# Designing a minibinder against an actinomycete DinB family protein

The target was a DinB family protein from Actinomycetes.

Target sequence: MSTDLDLAVALLRATPTHENRPEAQLRGWASIALAYGDELAAAPDDEDVRIVERDGGVRDGELLLAEYRRATVTLYRDALARMEKLAARRGWPVTSDGLRKAAVAHELAHHRLDVRELNRRLGHTAARLGPFRLRGHVAGADEIVAHRFAHHRSGLGVSPLRLTAALAEGNR

Starting binder sequence: MTEEQAERLLKLLKRKIERRIKETKDLKALLKELETFISFLERAYRIFKSPKFAKEIVKYYKKYNKIKPGLSHQWLIDLNQ

Structure prediction before any mutation:
Amino acid sequence: MSTDLDLAVALLRATPTHENRPEAQLRGWASIALAYGDELAAAPDDEDVRIVERDGGVRDGELLLAEYRRATVTLYRDALARMEKLAARRGWPVTSDGLRKAAVAHELAHHRLDVRELNRRLGHTAARLGPFRLRGHVAGADEIVAHRFAHHRSGLGVSPLRLTAALAEGNR
Amino acid sequence: MTEEQAERLLKLLKRKIERRIKETKDLKALLKELETFISFLERAYRIFKSPKFAKEIVKYYKKYNKIKPGLSHQWLIDLNQ
């Protein structure tokens, strides 16, 4: 059974810029991103957001579960229902309320995380110009942080990383 | 791919991305296009270690970082894998 670390590595590997990177490098980055998510989840959260629900998340070739804009989290109930149905087929303990909490937390994590601090922890050198090193972006790392944060804050019985990976497989 | 081929491709892709930066109103699409272009730059830099590619990486990361904070955050799943 895959761990969340394994799933986070798979998320990074699926990103084109990482296709040729050593497995150990991706595992190191994934571990750092998960740990940052743990730290963010342990901190107090006093930010108020407006929550609205609508349809329109089921789209051609993709599912939009949630979106944050202008202090508002929009939950797409049609797309969330797809994830609930998958979880039910797998016998996974995912409630509607738990999933909604996870979706709100996932979006708030993106708002709360400090991209410069994440990049500092990841330590990715994208290039060198003489004695100077350019700190690069690690595509996908912020998503790992958000999934981990959402797991902690929702208390879901199955991690958002696992739910996302299962839904993306689209088997059958 | 030779370094000369990569430099020719850089010129072509750079012209394309600069045109898109001027034209597009869809910042989400532009951000994805920038990610793809930066991926090419990083790959070329890893292979050739040329300062030319390093300078382009610096330039386009600056443009990327200017755009990304203004976008909505999403939990989005690609079903086509």

All structures and outcomes described here were computed, and no affinity was measured.

## Mutant 1: K55R + W75I

In the starting binder, Lys55 rested against target Leu129. Trp75 paired its backbone with target Leu65 and Ala66, hydrogen-bonded to Thr164, and set its ring among target residues including Met83, Ala103, His106, His147 and Pro160.

The substitutions rendered the binder less sticky in the prediction and were discarded. No reliable binding arrangement emerged. Isoleucine probably could not fill the space of an indole ring, although K55R may have contributed.

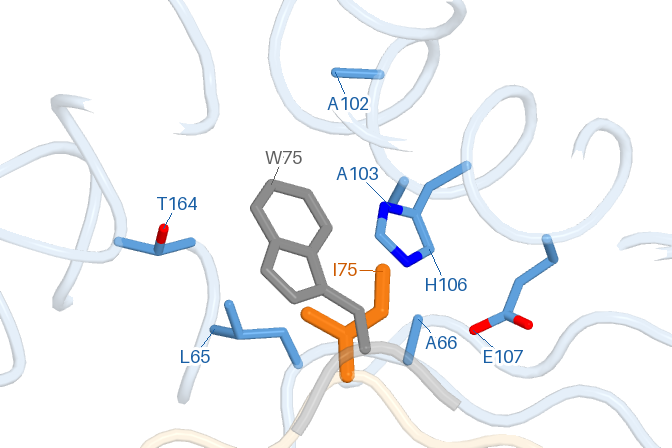
W75I beside target Leu65, Ala103, His106 and Thr164, with the old side chain gray, the new one orange and target residues blue. Here and below, any dashes link polar atoms that lie close in one sampled model; the discussion ignores those that don't recur across predictions.

## Mutant 2: K28R

Lys28, in the binder's second helix, had no persistent target contact.

Predicted recognition of the target improved, and K28R was retained. Arg28 only grazed target Glu67, while hydrogen bonds appeared from binder Glu42 to target His124 and from binder Ser72 to Glu67. The benefit may therefore have been indirect.

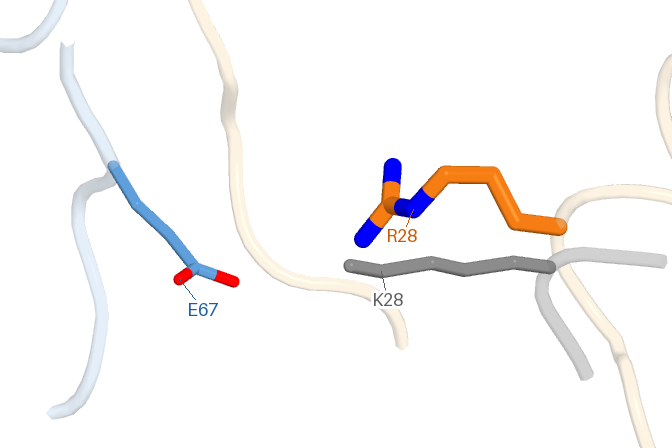
K28R with target Glu67.

## Mutant 3: R28Q + W75F + Q81L

Binder Arg28 brushed target Glu67, Trp75 filled its pocket, and the terminal Gln81 lay lightly against target Ala168 and Arg172.

This mutant was predicted to grip more loosely than the best design so far and was dropped. Phe75 preserved the backbone pairing but lost target Met83, Pro160 and the hydrogen bond to Thr164. Gln28 and Leu81 made no lasting contacts, and binder Ser72 and Gln74 lost their bonds to Glu67. A smaller ring lacking the indole NH was a plausible cause, though not an isolated one.

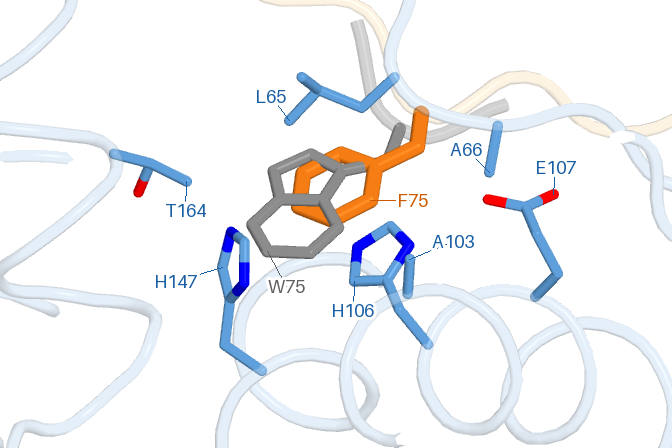
W75F among target Leu65, Ala103, His106, His147 and Thr164.

## Mutant 4: N65G + H73P

Asn65, in the binder's third helix, had no steady partner. His73, just before the binder's strand, made a backbone hydrogen bond with target Tyr68 and packed against Tyr68, His110 and His111.

The pair made the modelled binder stickier and was carried forward. Pro73 kept all but the His111 contact, and Gly65 remained uninvolved. Binder Trp75 gained target Leu99 and Ala102, and binder Glu35 reached Ala139, although Ser72 and Ile57 lost contacts. Proline may have stiffened the entry to the strand, but its effect was not separable from that of N65G.

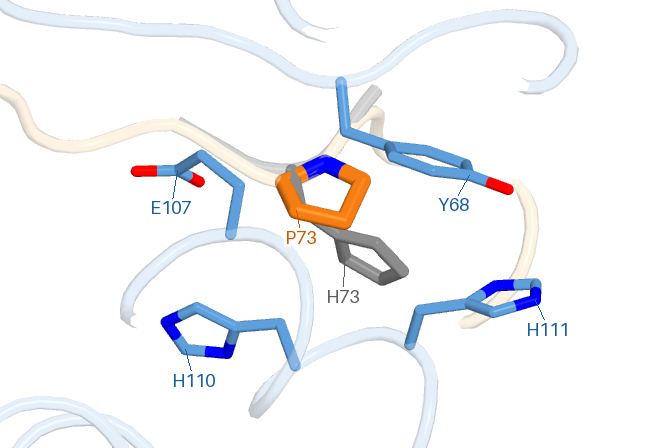
H73P beside target Tyr68, His110 and His111.

## Mutant 5: Q74S

Gln74, in the binder's strand, packed against target Leu64 and Glu67, hydrogen-bonded to Glu67, and bonded through its backbone to Glu107.

Computed recognition continued essentially unaltered, and the substitution was not adopted. Ser74 gave up Leu64 and the Glu67 hydrogen bond while keeping the rest, suggesting that the long side chain was dispensable.

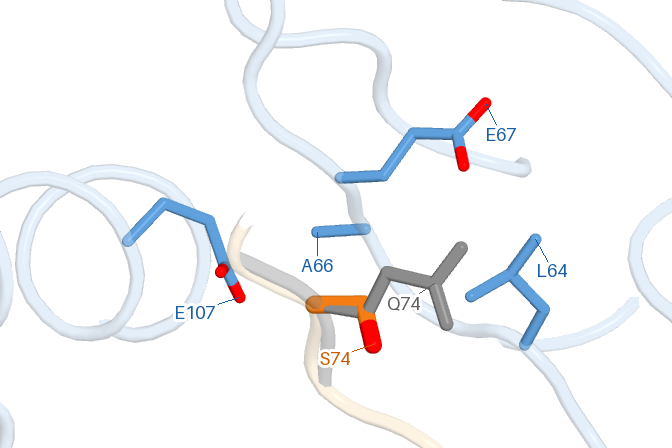
Q74S with target Leu64, Glu67 and Glu107.

## Mutant 6: Y45F + Q81N

Tyr45, in the binder's second helix, lay on target Ala127 and hydrogen-bonded to the backbone of Arg128. Binder Gln81 skimmed target Ala14 and Arg172.

The predicted grip loosened, so neither substitution was kept. Phe45 and Asn81 held no stable contacts, and binder Tyr61 lost its bond to the target His137 backbone. The tyrosine hydroxyl had probably anchored the ring at position 45, though Q81N was not tested separately.

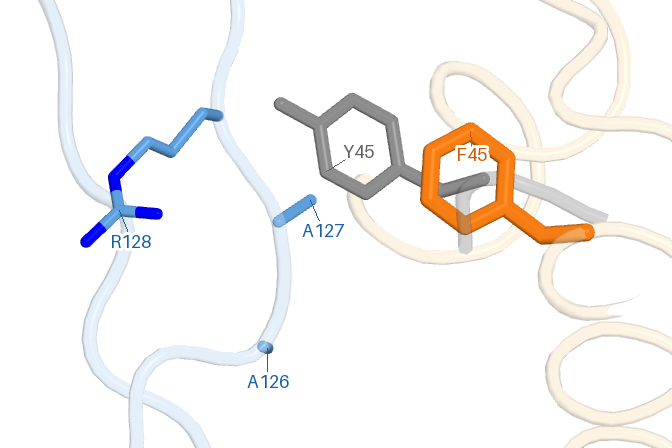
Y45F beside target Ala126, Ala127 and Arg128.

## Mutant 7: S72P

Ser72, in the binder loop preceding the strand, made only glancing contact with target Tyr68 and Arg69.

Proline left the binder less sticky in the model and was rejected. Its contacts were the same and did not explain the result. A second proline beside Pro73 may have overconstrained the loop.

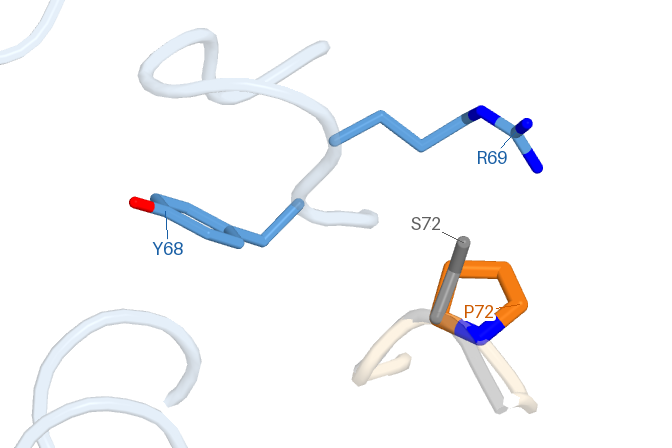
S72P near target Tyr68 and Arg69.

## Mutant 8: E35A + A54I

Glu35, in the binder's second helix, touched target Ala139. Ala54, in its third, packed against target Leu129.

Predicted recognition deteriorated sharply, and the mutant was abandoned. The complex could not be modelled with confidence. Branched isoleucine may have crowded a spot suited to a methyl group, but removing Glu35 could also have mattered.

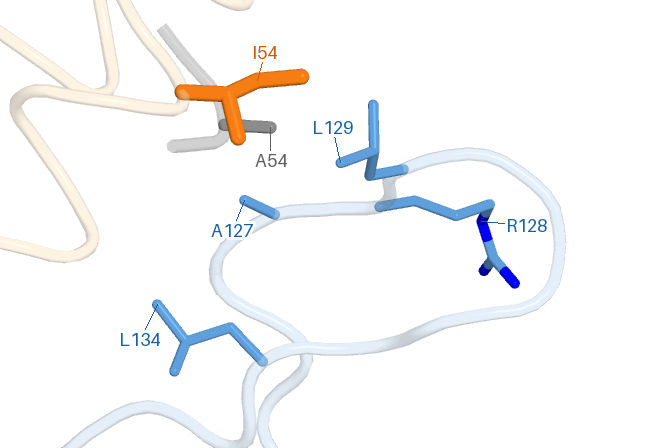
A54I near target Ala127, Arg128, Leu129 and Leu134.

## Mutant 9: Y61H + Q74S

Tyr61, in the binder's third helix, covered target Ala126, Gly136 and His137 and hydrogen-bonded to the His137 backbone. Binder Gln74 still contacted target Leu64, Glu67 and Glu107.

The mutant was expected to grip about as tightly as the best design so far, which stayed in place. His61 lost only Ala126, which binder Ile57 picked up along with Ala127, and Ser74 behaved as before. A smaller polar ring apparently sufficed at position 61.

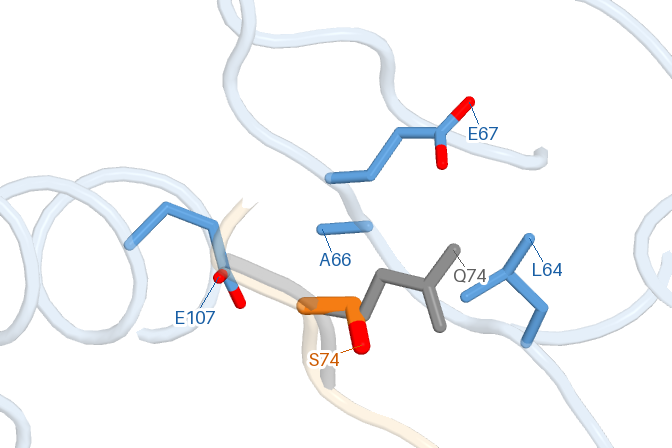
Q74S with target Leu64, Ala66, Glu67 and Glu107.

## Mutant 10: Q74R + L79Y

Binder Gln74 hydrogen-bonded to target Glu67. Leu79, just beyond the binder's strand, paired its backbone with target Gly61 and packed against Gly61, Glu62, Leu63 and Asn171.

Computed stickiness fell, and both substitutions were set aside. Arg74 lost the Glu67 hydrogen bond and formed no salt bridge, while Tyr79 exchanged Asn171 for Ala168. Since serine had lost the same bond without penalty, the bulk of either new residue was a likelier cause.

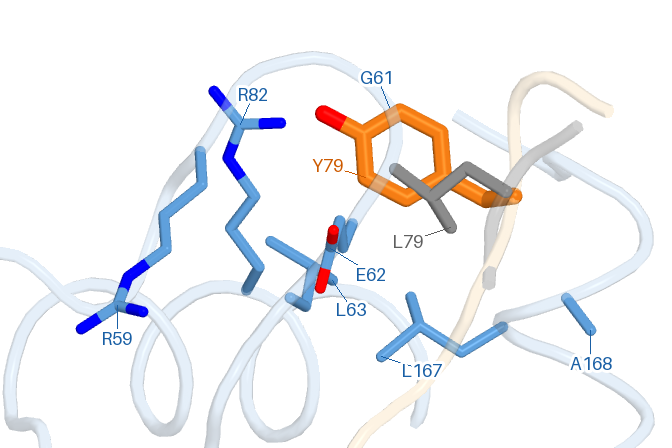
L79Y among target Gly61, Glu62, Leu63 and Ala168.

## Mutant 11: S39G + K49E + Q74S

Ser39, in the binder's second helix, packed against target Thr17, and the binder loop residue Lys49 had no regular partner. Gln74 lay over target Leu64 and Glu67.

Recognition was predicted to improve, and all three substitutions were kept. Gly39 scarcely reached Thr17, Glu49 stayed out of contact, and Ser74 retained its backbone bond to target Glu107. Q74S alone had been neutral, pointing toward the other substitutions or their combination, but the contacts offered no explanation.

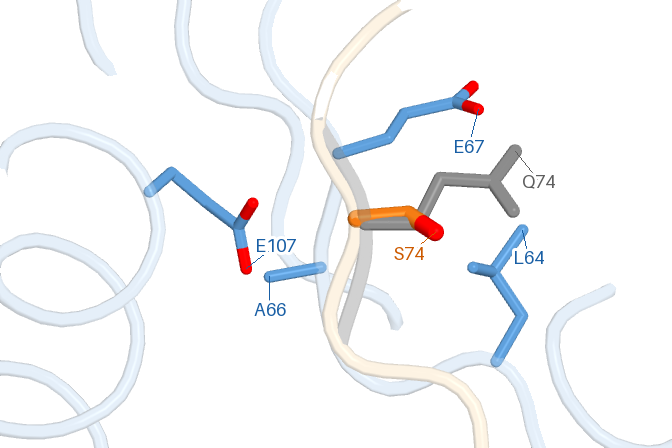
Q74S beside target Leu64, Glu67 and Glu107.

## Mutant 12: Y45H + K68F + L76V

Binder Tyr45 engaged target Ala127 and Arg128, and Lys68, in the third helix, formed a salt bridge with target Asp142. Leu76, in the binder's strand, packed against target Glu62 and Leu64.

The modelled grip was looser than that of the best design so far, and the mutant was dropped. His45 preserved the tyrosine's contacts, but Val76 lost Leu64, and Phe68 traded the salt bridge for packing on target His137. Binder Tyr64 lost His137 and Val58 lost Leu134. These losses probably outweighed a new salt bridge between binder Arg28 and target Glu62.

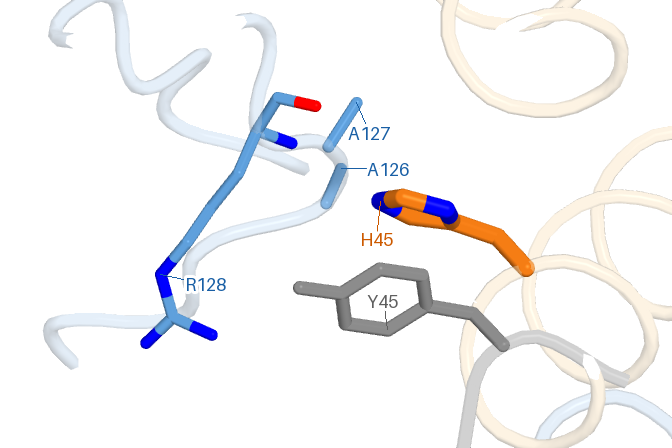
Y45H beside target Ala126, Ala127 and Arg128.

## Mutant 13: E42L + Y61H

Glu42, in the binder's second helix, formed a salt bridge with target Arg21 and a hydrogen bond with His124. Binder Tyr61 was bonded to the target His137 backbone.

The pair rendered the binder far less sticky in the prediction and was discarded. The binder shifted: Leu42 met target Thr17, His61 moved to Leu134 and Arg135, and Tyr45 lost its bond to Arg128. Because Y61H had been tolerated earlier, losing the carboxylate was the likelier cause.

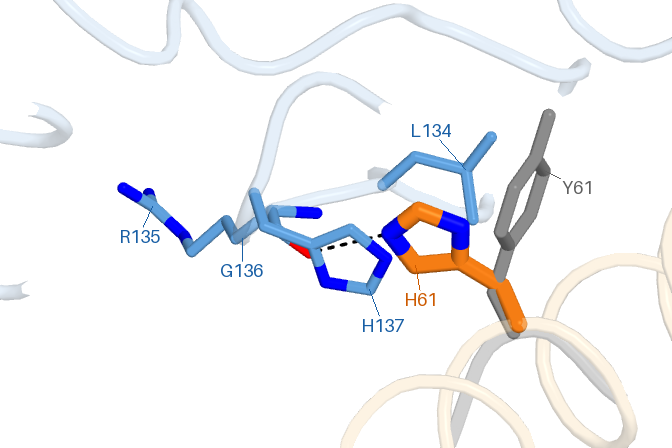
Y61H near target Leu134, Arg135, Gly136 and His137, with the old binder laid onto the new pose.

## Mutant 14: E42Y + P73A + L79K

Binder Glu42 linked target Arg21 and His124, Pro73 sat against target Tyr68 and His110, and Leu79 covered target Gly61 to Leu63 and Asn171.

Computed recognition deteriorated severely, and nothing was retained. No dependable model of the complex was obtained. The mutant removed an acidic group, relaxed a loop and put a charge at a packing position, and any of these could have been responsible.

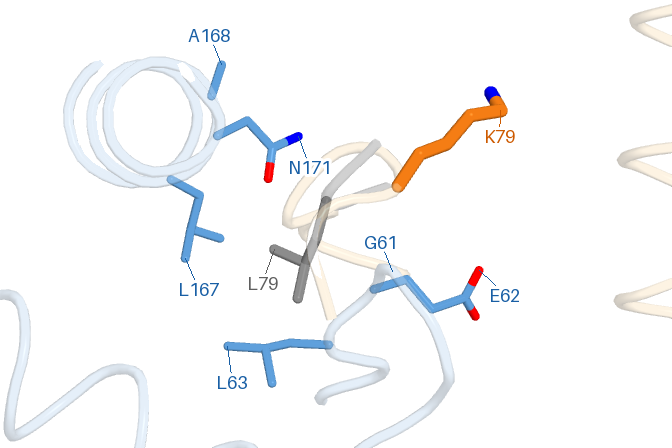
L79K among target Gly61, Glu62, Leu63 and Asn171.

## Mutant 15: T36V + K66E

Thr36, in the binder's second helix, just brushed target Pro16. Lys66, in its third, had no consistent contact.

The mutant was predicted to grip more tightly than the best design so far and replaced it. Val36 packed against Pro16, while Glu66 remained free. Exchanging a hydroxyl for a methyl group plausibly suited the nonpolar proline ring, although the charge reversal may also have helped.

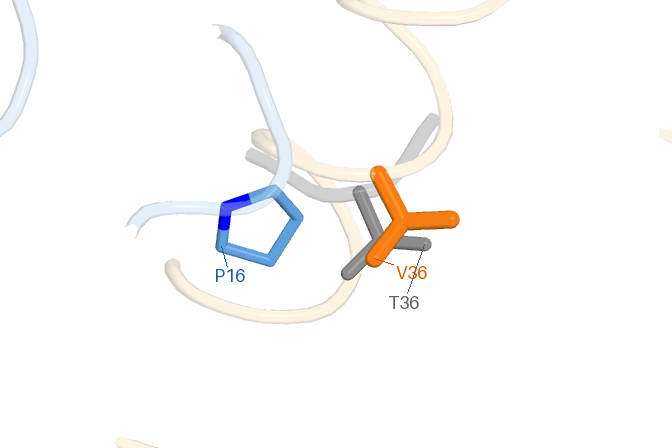
T36V with target Pro16.

## Mutant 16: G39S + E42I

Binder Gly39 grazed target Thr17. Glu42 held target Arg21 and His124 and now also packed against Ala126.

Predicted stickiness dropped steeply, and the mutant was rejected. Ile42 lost those partners and only skimmed Thr17, Ser39 met target Pro16, and binder Glu35 left Ala139. Earlier designs had accommodated Ser39, so the missing glutamate was again the main suspect.

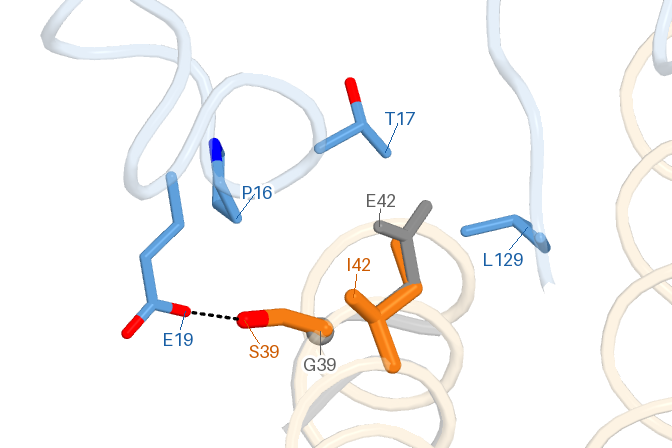
E42I and G39S near target Pro16, Thr17 and Glu19, with the old binder laid onto the new pose.

## Mutant 17: I47S

Ile47, in the binder's second helix, had no sustained contact with the target.

Modelled recognition improved, and I47S was kept. Ser47 made no contact either, but neighboring binder Arg46 gained a hydrogen bond to the target Glu19 backbone. The smaller residue may have allowed the end of the helix to adjust.

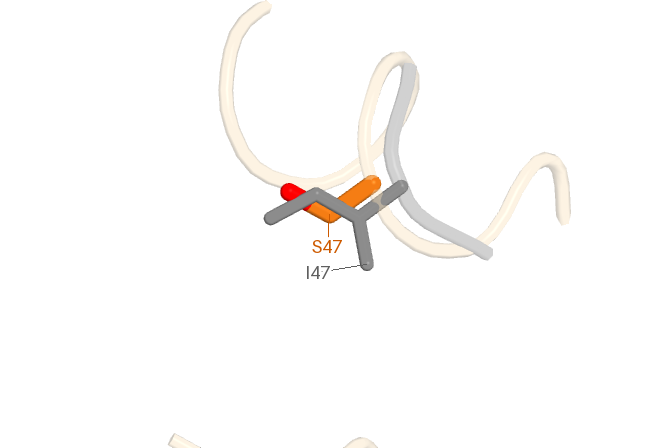
I47S, with no target residue close enough to be drawn.

## The final design and what the target wants

Mutant 17 was the best design overall, combining K28R, T36V, S39G, I47S, K49E, N65G, K66E, H73P and Q74S. Its interface was modelled with confidence, and it was predicted to bind far better than the starting design.

Final binder sequence: MTEEQAERLLKLLKRKIERRIKETKDLRALLKELEVFIGFLERAYRSFESPKFAKEIVKYYKKYGEIKPGLSPSWLIDLNQ

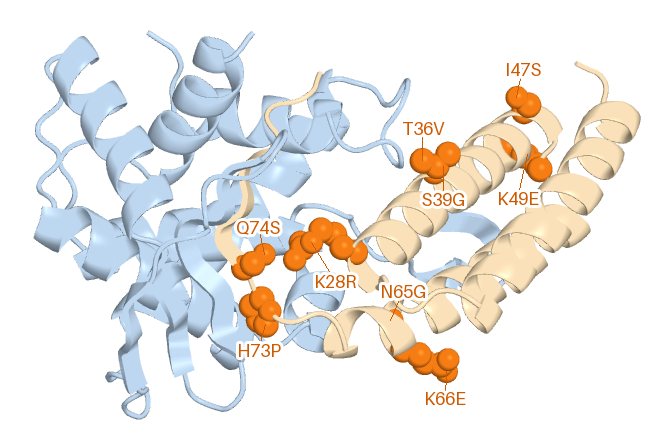
The final complex, with the target pale blue, the binder pale orange and side chains that differ from the start shown as orange spheres.

The predictions favored a binder segment, residues 73 to 79, that paired its backbone along target Gly61 to Tyr68. At its center they favored Trp75, large enough to reach target Met83 and Pro160 and able to hydrogen-bond to Thr164. Aliphatic Leu76, Ile77 and Leu79 supplied further packing, proline suited position 73, and serine sufficed at 74.

On the binder's helices, the predictions favored an acidic residue at 42, facing target Arg21 and His124, and hydrogen-bonding rings at 45 and 61, facing the backbones of target Arg128 and His137. The best design also kept a small Ala54 against target Leu129, a nonpolar Val36 against Pro16, and salt bridges from binder Arg43 to target Glu19 and binder Lys68 to target Asp142.

The predictions argued most clearly against replacing binder Glu42 with a hydrophobic residue, shrinking Trp75 or placing proline at 72. Phenylalanine at 45 or 68, isoleucine at 54, valine at 76, and tyrosine or lysine at 79 were also disfavored. Apart from S72P, all of these were tested alongside other substitutions, so their individual effects remained inferences.